# Fitting a Nanobody to the Helices of an HPr Domain

How does a binder cover an oily patch of protein without shortchanging the polar groups around it? That was the chemical problem at this site on an HPr domain-containing protein from Eubacteriales. Its helices presented leucine, isoleucine and methionine beside asparagines and a glutamate, and polar groups that give up water generally need another partner.

The target had this sequence: MSEMMIKFQNPEEVLDFVNKVAKYPFNMDMKRGRFVVDAKSILGIMNLGFNNPIELKIYDEDCEELKQEISKYAAA

The starting nanobody had this one: QVQLQESGGGLVQAGGSLRLSCAASGFTSSNANMGWYRQAPGKEREFVAWIQSDGNTKYADSVKGRFTISRDNAKNTVYLQMNSLKPEDTAVYYCARLEEESGIYLMYWGQGTQVTVSS

The two are predicted to dock like this:
């Protein structure tokens, strides 16, 4: 299991992110406060809002390729 | 064939209002994720407003409180009501629509409509 912080500025970034994560078979969740959504759900991610740090949980140990692919969305 | 057609752009004085329309045709769903981007000369395209298929709306900080996005599903049309316009709102405004096709998401774009706000 792996975690990273993610941030999006606009719908175009969410679209790019979802298209990338959808290629992987393992489950992923995104969390902001008490809200938890499927990381493959564009509607769900949009509802978490823009310009806010979001916690990404990746439920697989072999995810380094994914983490590199989405690294541009990493938040501090 | 799919198409997004913007209308309602024009010249307006600072403090004025305009309403943009985006009519969608050729798409299989009338209740989609749609919104507006804008691009000023020499600048990158920037997000303005979005309305999701569930009706939730999102706005860029620069337009919050001044712009309102809405939808008329019967007309397959999305609107952007722009109030308290500023010269910095001058840009080409593009309608955007998010679709899922064969397991991937695609963004469709309109041709753009010019909005010019004079000081």
């Amino acid at each position: 299991m792996s975690e990273m912080m993610i941030k999006f500025q606009n719908p175009e970034e969410v679209l790019d992110f979802v298209n990338k994560v959808a290629k992987y078979p393992f489950n992923m969740d995104m969390k902001r406060g008490r809200f938890v959504v499927d990381a493959k759900s564009i509607l769900g991610i949009m509802n978490l809002g823009f310009n806010n740090p979001i916690e990404l949980k990746i439920y697989d140990e072999d995810c380094e390729e994914l983490k590199q692919e989405i690294s541009k969305y990493a938040a501090a | 064939q799919v198409q997004l057609q913007e209308s309602g752009g024009g010249l307006v004085q600072a403090g004025g209002s305009l309403r943009l329309s985006c009519a969608a045709s050729g798409f299989t769903s009338s209740n989609a994720n749609m919104g507006w981007y804008r691009q000023a000369p020499g600048k990158e395209r920037e997000f303005v407003a979005w309305i999701q298929s569930d009706g939730n709306t999102k706005y860029a900080d620069s337009v919050k409180g001044r712009f309102t996005i809405s939808r008329d599903n019967a007309k397959n049309t999305v609107y952007l009501q722009m109030n308290s316009l500023k010269p910095e709102d001058t840009a080409v405004y593009y309608c955007a629509r998010l679709e899922e096709e064969s397991g991937i998401y695609l963004m469709y774009w309109g041709q753009g409509t010019q909005v010019t706000v004079s000081s």

Every structure and outcome here was a computational prediction, and none came from an assay. Residues are numbered sequentially along each chain, with no antibody scheme.

In the starting model, the binder's CDR2 lay against the target's Leu43, Met46 and Asn47, while CDR3 covered the target's Leu15 and Ile42. The framework took part too, with a salt bridge from its Arg45 to the target's Glu12. We will compare each mutant with the incumbent, meaning the best design up to that point.

## The nonpolar patch and its borders

The first mutant carried aspartate in place of Tyr105, in CDR3, and it scored far below the starting design. The tyrosine had lain against the target's Leu15, Val18 and Ile42, with its backbone hydrogen-bonded to Asn19. The mutant could not be placed reliably, but the likely trouble was trading a broad ring for a small, charged group on an oily surface.

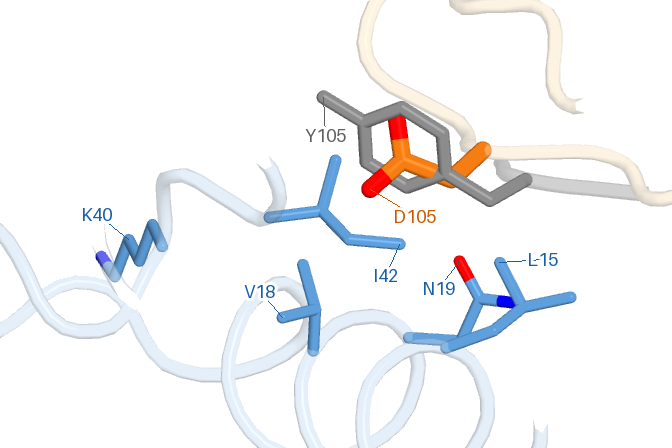
Aspartate in place of Tyr105 is shown near the target's Leu15, Val18, Asn19 and Ile42, with the old side chain gray, the new one orange and target residues blue. Throughout, dashed lines are the polar contacts of just the one model drawn; only those that persist from model to model count as bonds in the text.

Over in CDR2, arginine in place of Gln52 was predicted to impair binding severely. Glutamine had rested on the target's Leu43 and Met46 while hydrogen-bonding to Asn47. No dependable arrangement emerged with arginine, whose length and charge probably suited those nonpolar neighbors poorly.

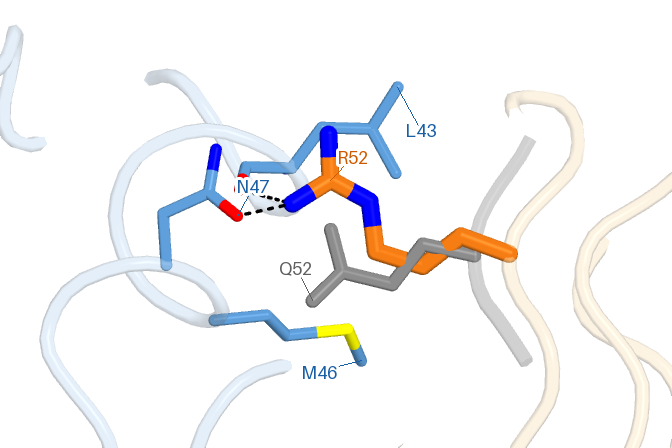
Arginine in place of Gln52 appears with the target's Leu43, Met46 and Asn47.

Aspartate in place of Trp50, also in CDR2, came out far behind in the prediction. The indole had spanned the target's Pro11 and Met46, and without it the binder's position became uncertain. A short carboxylate presumably could neither fill that space nor easily shed its water.

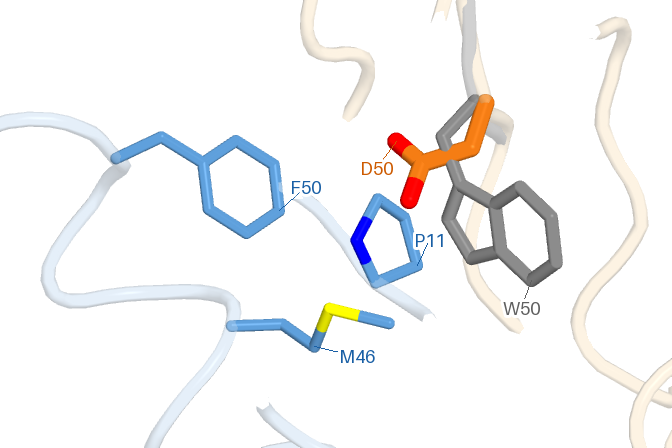
Aspartate in place of Trp50, laid onto the earlier design's pose, appears with the target's Pro11, Met46 and Phe50.

In CDR1, tyrosine in place of Asn33 was predicted to destabilize the complex greatly. Asparagine had only grazed the target's Leu43, so there was little contact to lose. Crowding by the larger ring was a plausible cause, though the mutant gave no trustworthy geometry to check.

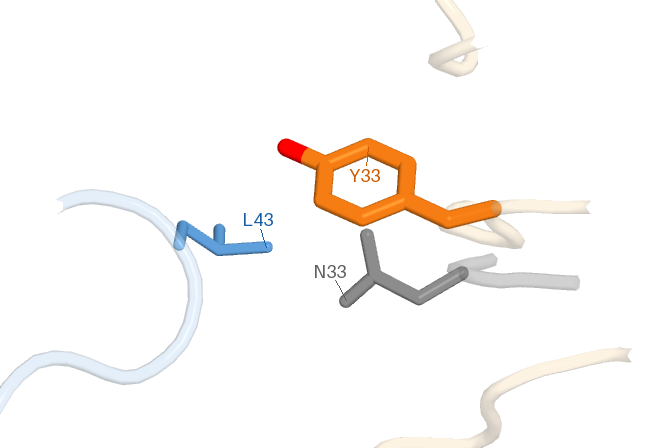
Tyrosine in place of Asn33 is drawn beside the target's Leu43.

With tyrosine in place of Met107, in CDR3, the mutant scored below the incumbent, which was still the starting design. Methionine had fitted against the target's Pro11, Glu12 and Leu15. The new contacts were unresolved, but a rigid ring may have followed that contour less well than a flexible chain.

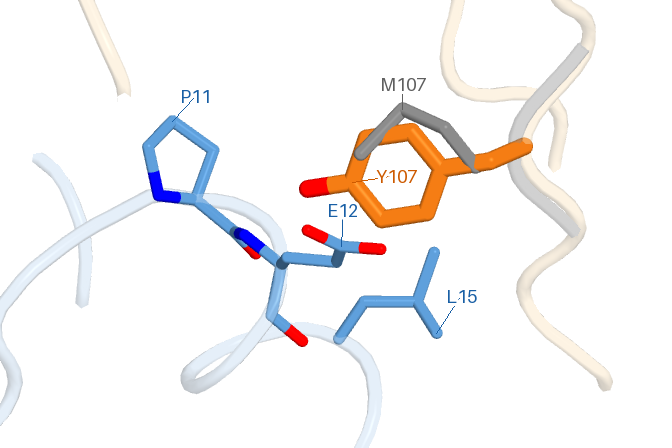
Tyrosine in place of Met107, overlaid on the earlier design's pose, appears with the target's Pro11, Glu12 and Leu15.

Leucine in place of Gln52 was predicted to improve binding, and this mutant became the incumbent. Leucine kept the contacts with the target's Leu43 and Met46, and it leaned on Asn47 where glutamine had made a hydrogen bond. Meanwhile, the binder's Lys58 gained packing against that asparagine and a hydrogen bond to its backbone. Set beside the arginine result, this suggested that position 52 preferred a compact, nonpolar side chain.

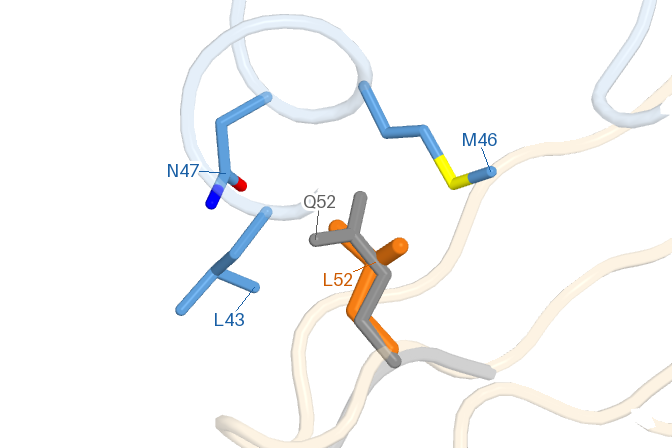
Leucine in place of Gln52 is shown with the target's Leu43, Met46 and Asn47.

## CDR3 over the target's Leu15

Lysine in place of Leu106 came out ahead in the prediction and was carried forward. Old and new side chains alike merely brushed the target's Leu15, so the contacts did not explain the gain.

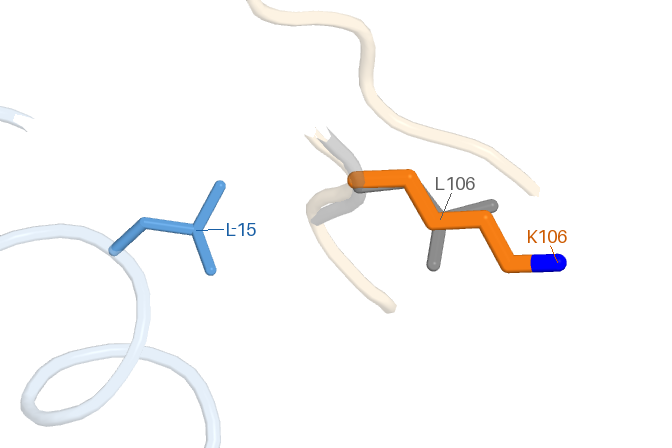
Lysine in place of Leu106 is drawn near the target's Leu15.

Next door, tryptophan in place of Tyr105 was predicted to stabilize the complex, giving a new incumbent. It kept the packing with the target's Leu15 and Ile42 and the backbone hydrogen bond to Asn19, but gave up Val18. The binder's Leu98 and Trp50 gained packing against the target's Met46, a contact Trp50 had also shown at the start, while the binder's Met107 lost its hold on Leu15. Perhaps the larger ring changed how the surrounding side chains settled.

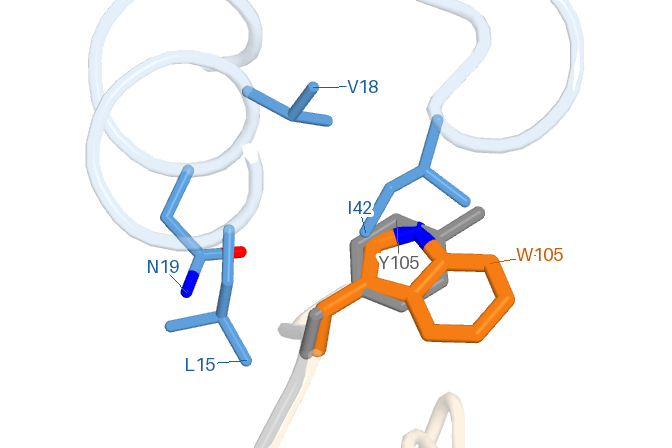
Tryptophan in place of Tyr105 appears with the target's Leu15, Val18, Asn19 and Ile42.

## The polar rim at the target's Asn47

Serine in place of Asn56, in CDR2, scored below the incumbent. Both residues hydrogen-bonded to the target's Asn47, so no lost contact accounted for the drop. The shorter serine may have made that bond with poorer geometry.

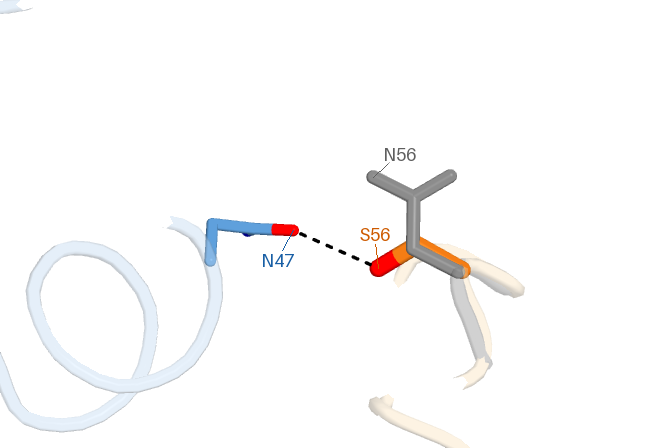
Serine in place of Asn56 is shown with the target's Asn47.

In the same loop, asparagine in place of Asp54 was predicted to be harmful. Aspartate had pressed against the target's Leu43 and hydrogen-bonded to Asn47, whereas asparagine hardly reached Asn47. Because the side chains are nearly the same size, this pointed to the carboxylate, a stronger hydrogen-bond acceptor, as the useful feature.

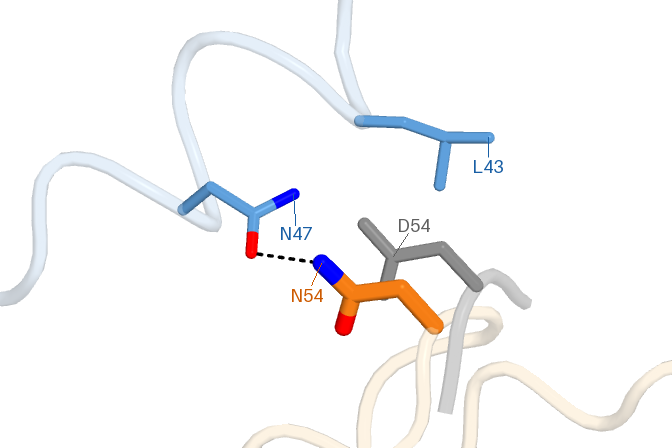
Asparagine in place of Asp54 appears beside the target's Leu43 and Asn47.

## The loops around the target's Ile42 and Met46

Isoleucine in place of Leu98, in CDR3, left the prediction about level, and the incumbent stayed. Either isomer covered the target's Leu15, Ile42 and Met46, although the binder's Trp109 lost its packing on the target's Glu12. The position seemed to tolerate different branching in a nonpolar side chain.

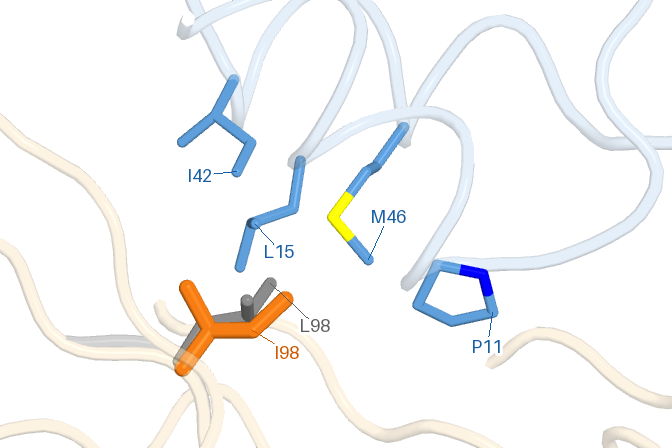
Isoleucine in place of Leu98 is drawn with the target's Pro11, Leu15, Ile42 and Met46.

The next mutant combined phenylalanine in place of Asn33, arginine in place of Leu52 and arginine in place of Ser53, and it came out far behind in the prediction. Leucine had sat against the target's Leu43, Met46 and Asn47, while the other two residues made only glancing contact. No reliable complex emerged. A ring at 33 and arginine at 52 each echoed an earlier setback, but the blame could not be divided.

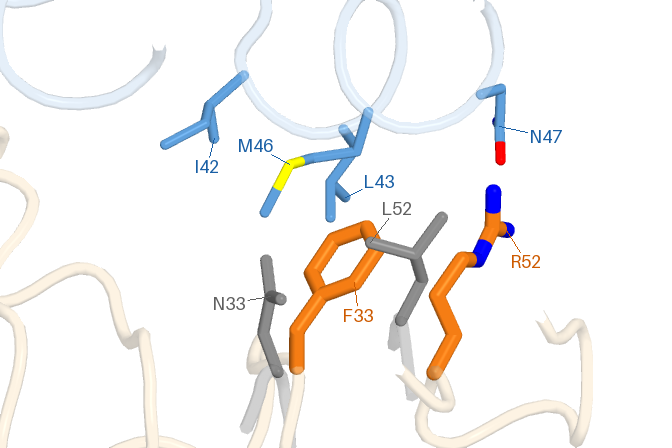
Arginine in place of Leu52 and phenylalanine in place of Asn33 appear with the target's Ile42, Leu43, Met46 and Asn47.

Together, tyrosine in place of Lys58, glycine in place of Ile104 and tyrosine in place of Trp105 were predicted to impair binding sharply. On the target, lysine had engaged Phe50 and the backbone of Asn47, isoleucine had skimmed Asn19, and tryptophan had covered Leu15 and Ile42. The mutant's placement was uncertain. A lost hydrogen bond, a looser CDR3 and a smaller ring could all have contributed.

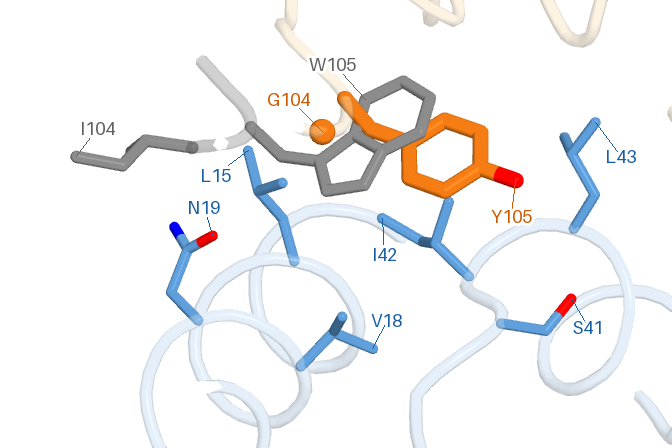
Tyrosine in place of Trp105 and glycine in place of Ile104 appear with the target's Leu15, Val18, Asn19 and Ile42.

Serine in place of Asn33 was predicted to be harmless but no better, so it was not adopted. Asparagine had lightly touched the target's Ile42 and Met46, and serine made no lasting contact. Those light touches apparently mattered little.

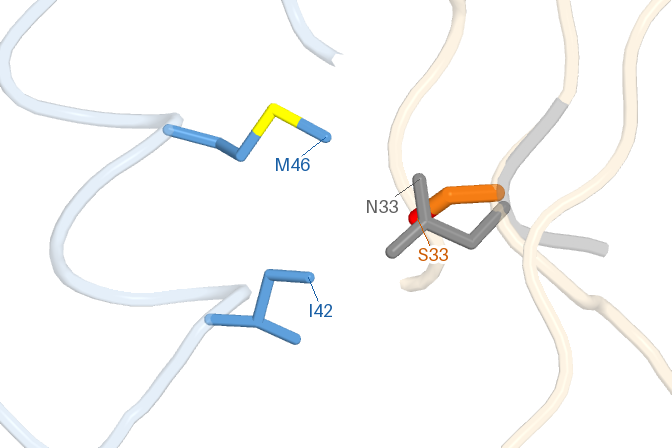
Serine in place of Asn33 is shown with the target's Ile42 and Met46.

With phenylalanine in place of Trp105, the mutant scored below the incumbent. The new ring kept the target's Leu15 and Ile42, added Val18, and preserved the backbone hydrogen bond to Asn19. However, the binder's Trp50 lost its packing on the target's Met46, hinting that some of the indole's value at 105 lay in its effect on other contacts.

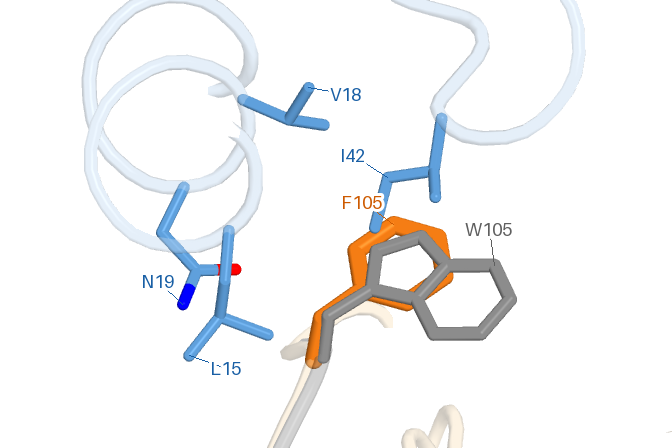
Phenylalanine in place of Trp105 is drawn with the target's Leu15, Val18, Asn19 and Ile42.

Aspartate in place of Asn33 scored about even with the incumbent, which was retained. Its faint contacts were with the target's Leu43 and Met46, where asparagine's had been with Ile42 and Met46. The binder's Met107 regained the target's Leu15, while its Trp50 and Leu98 lost their packing on Met46. Position 33 seemed more tolerant of a small acid than of a bulky ring.

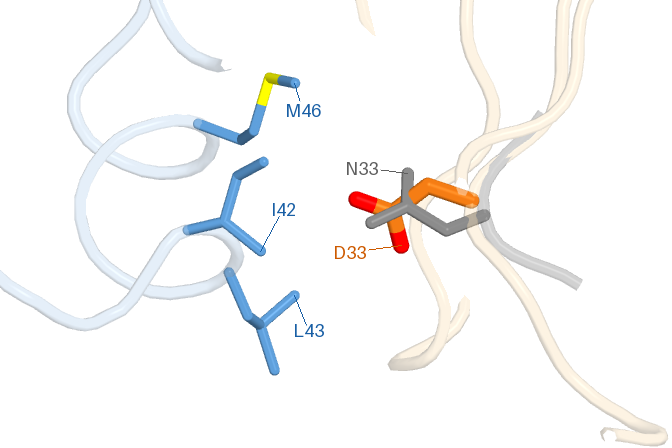
Aspartate in place of Asn33 appears near the target's Ile42, Leu43 and Met46.

A mutant with serine in place of Asn33, methionine in place of Leu98 and tyrosine in place of Lys106 came out ahead in the prediction, and all three substitutions were kept. Methionine retained the target's Leu15, Ile42 and Met46 and extended to Pro11, while the binder's Met107 again met Leu15. Positions 33 and 106 stayed at the fringe of the interface. Methionine's longer reach was an appealing explanation, but that substitution was never tested alone.

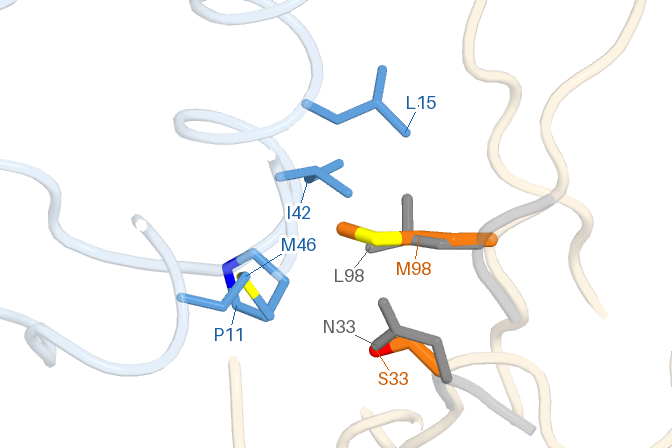
Methionine in place of Leu98 and serine in place of Asn33 appear with the target's Pro11, Leu15, Ile42 and Met46.

Threonine in place of Trp105 was predicted to destabilize the complex. Threonine still met the target's Leu15 and Ile42, and the hydrogen bond to Asn19, made through the binder's backbone, survived. But the binder's Met98 lost its packing on the target's Leu15 and Met46, again suggesting that a large ring here supported neighboring contacts.

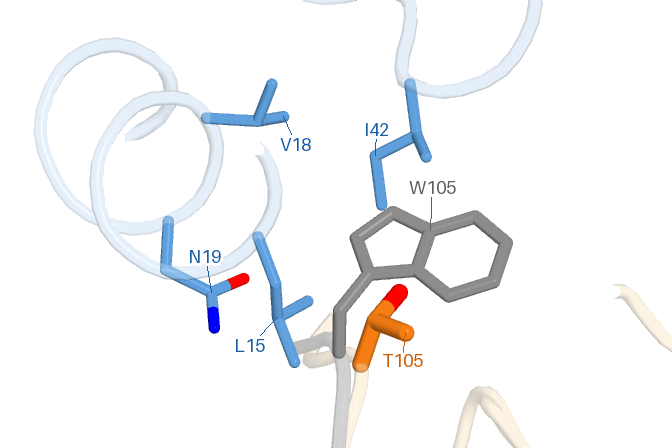
Threonine in place of Trp105 is shown with the target's Leu15, Val18, Asn19 and Ile42.

## The interface as a whole

The best design of the series carried Ser33, Leu52, Met98, Trp105 and Tyr106. It scored far above the starting design, and its interface was predicted with confidence.

Its sequence was: QVQLQESGGGLVQAGGSLRLSCAASGFTSSNASMGWYRQAPGKEREFVAWILSDGNTKYADSVKGRFTISRDNAKNTVYLQMNSLKPEDTAVYYCARMEEESGIWYMYWGQGTQVTVSS

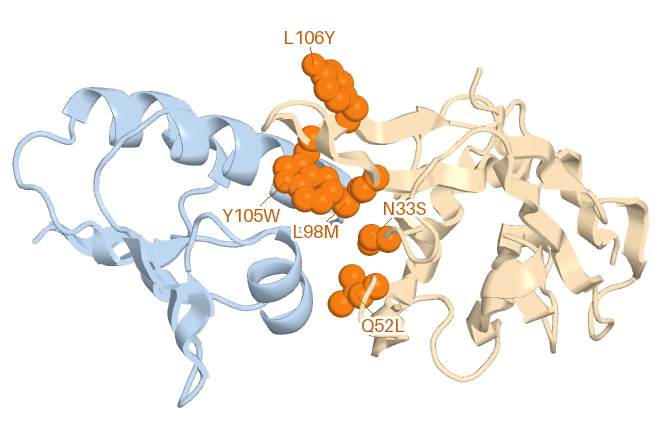
The whole final complex is shown with the target pale blue, the binder pale orange and the side chains that differ from the start as orange spheres.

So what did this target want from a binder? The predictions favored a nonpolar center: tryptophan at binder position 50 over the target's Pro11 and Met46, leucine at 52 over Leu43 and Met46, and tryptophan at 105 over Leu15 and Ile42. Methionine was preferred to tyrosine at 107. Position 98 accepted leucine or isoleucine, and held methionine in the best combination.

At the rim, the predictions favored keeping the binder's Asp54 and Asn56 as hydrogen-bond partners for the target's Asn47, whose backbone also bonded to the binder's Lys58. The framework's Tyr37, Arg45, Phe47 and Trp109 met the target around Asn10, Pro11 and Glu12, though they were never varied.

The predictions argued against aspartate at binder positions 50 and 105, arginine at 52, and a bulky ring at 33. Above all, they favored well-fitted nonpolar side chains over the helices, with the polar partners of the target's Asn47 left intact.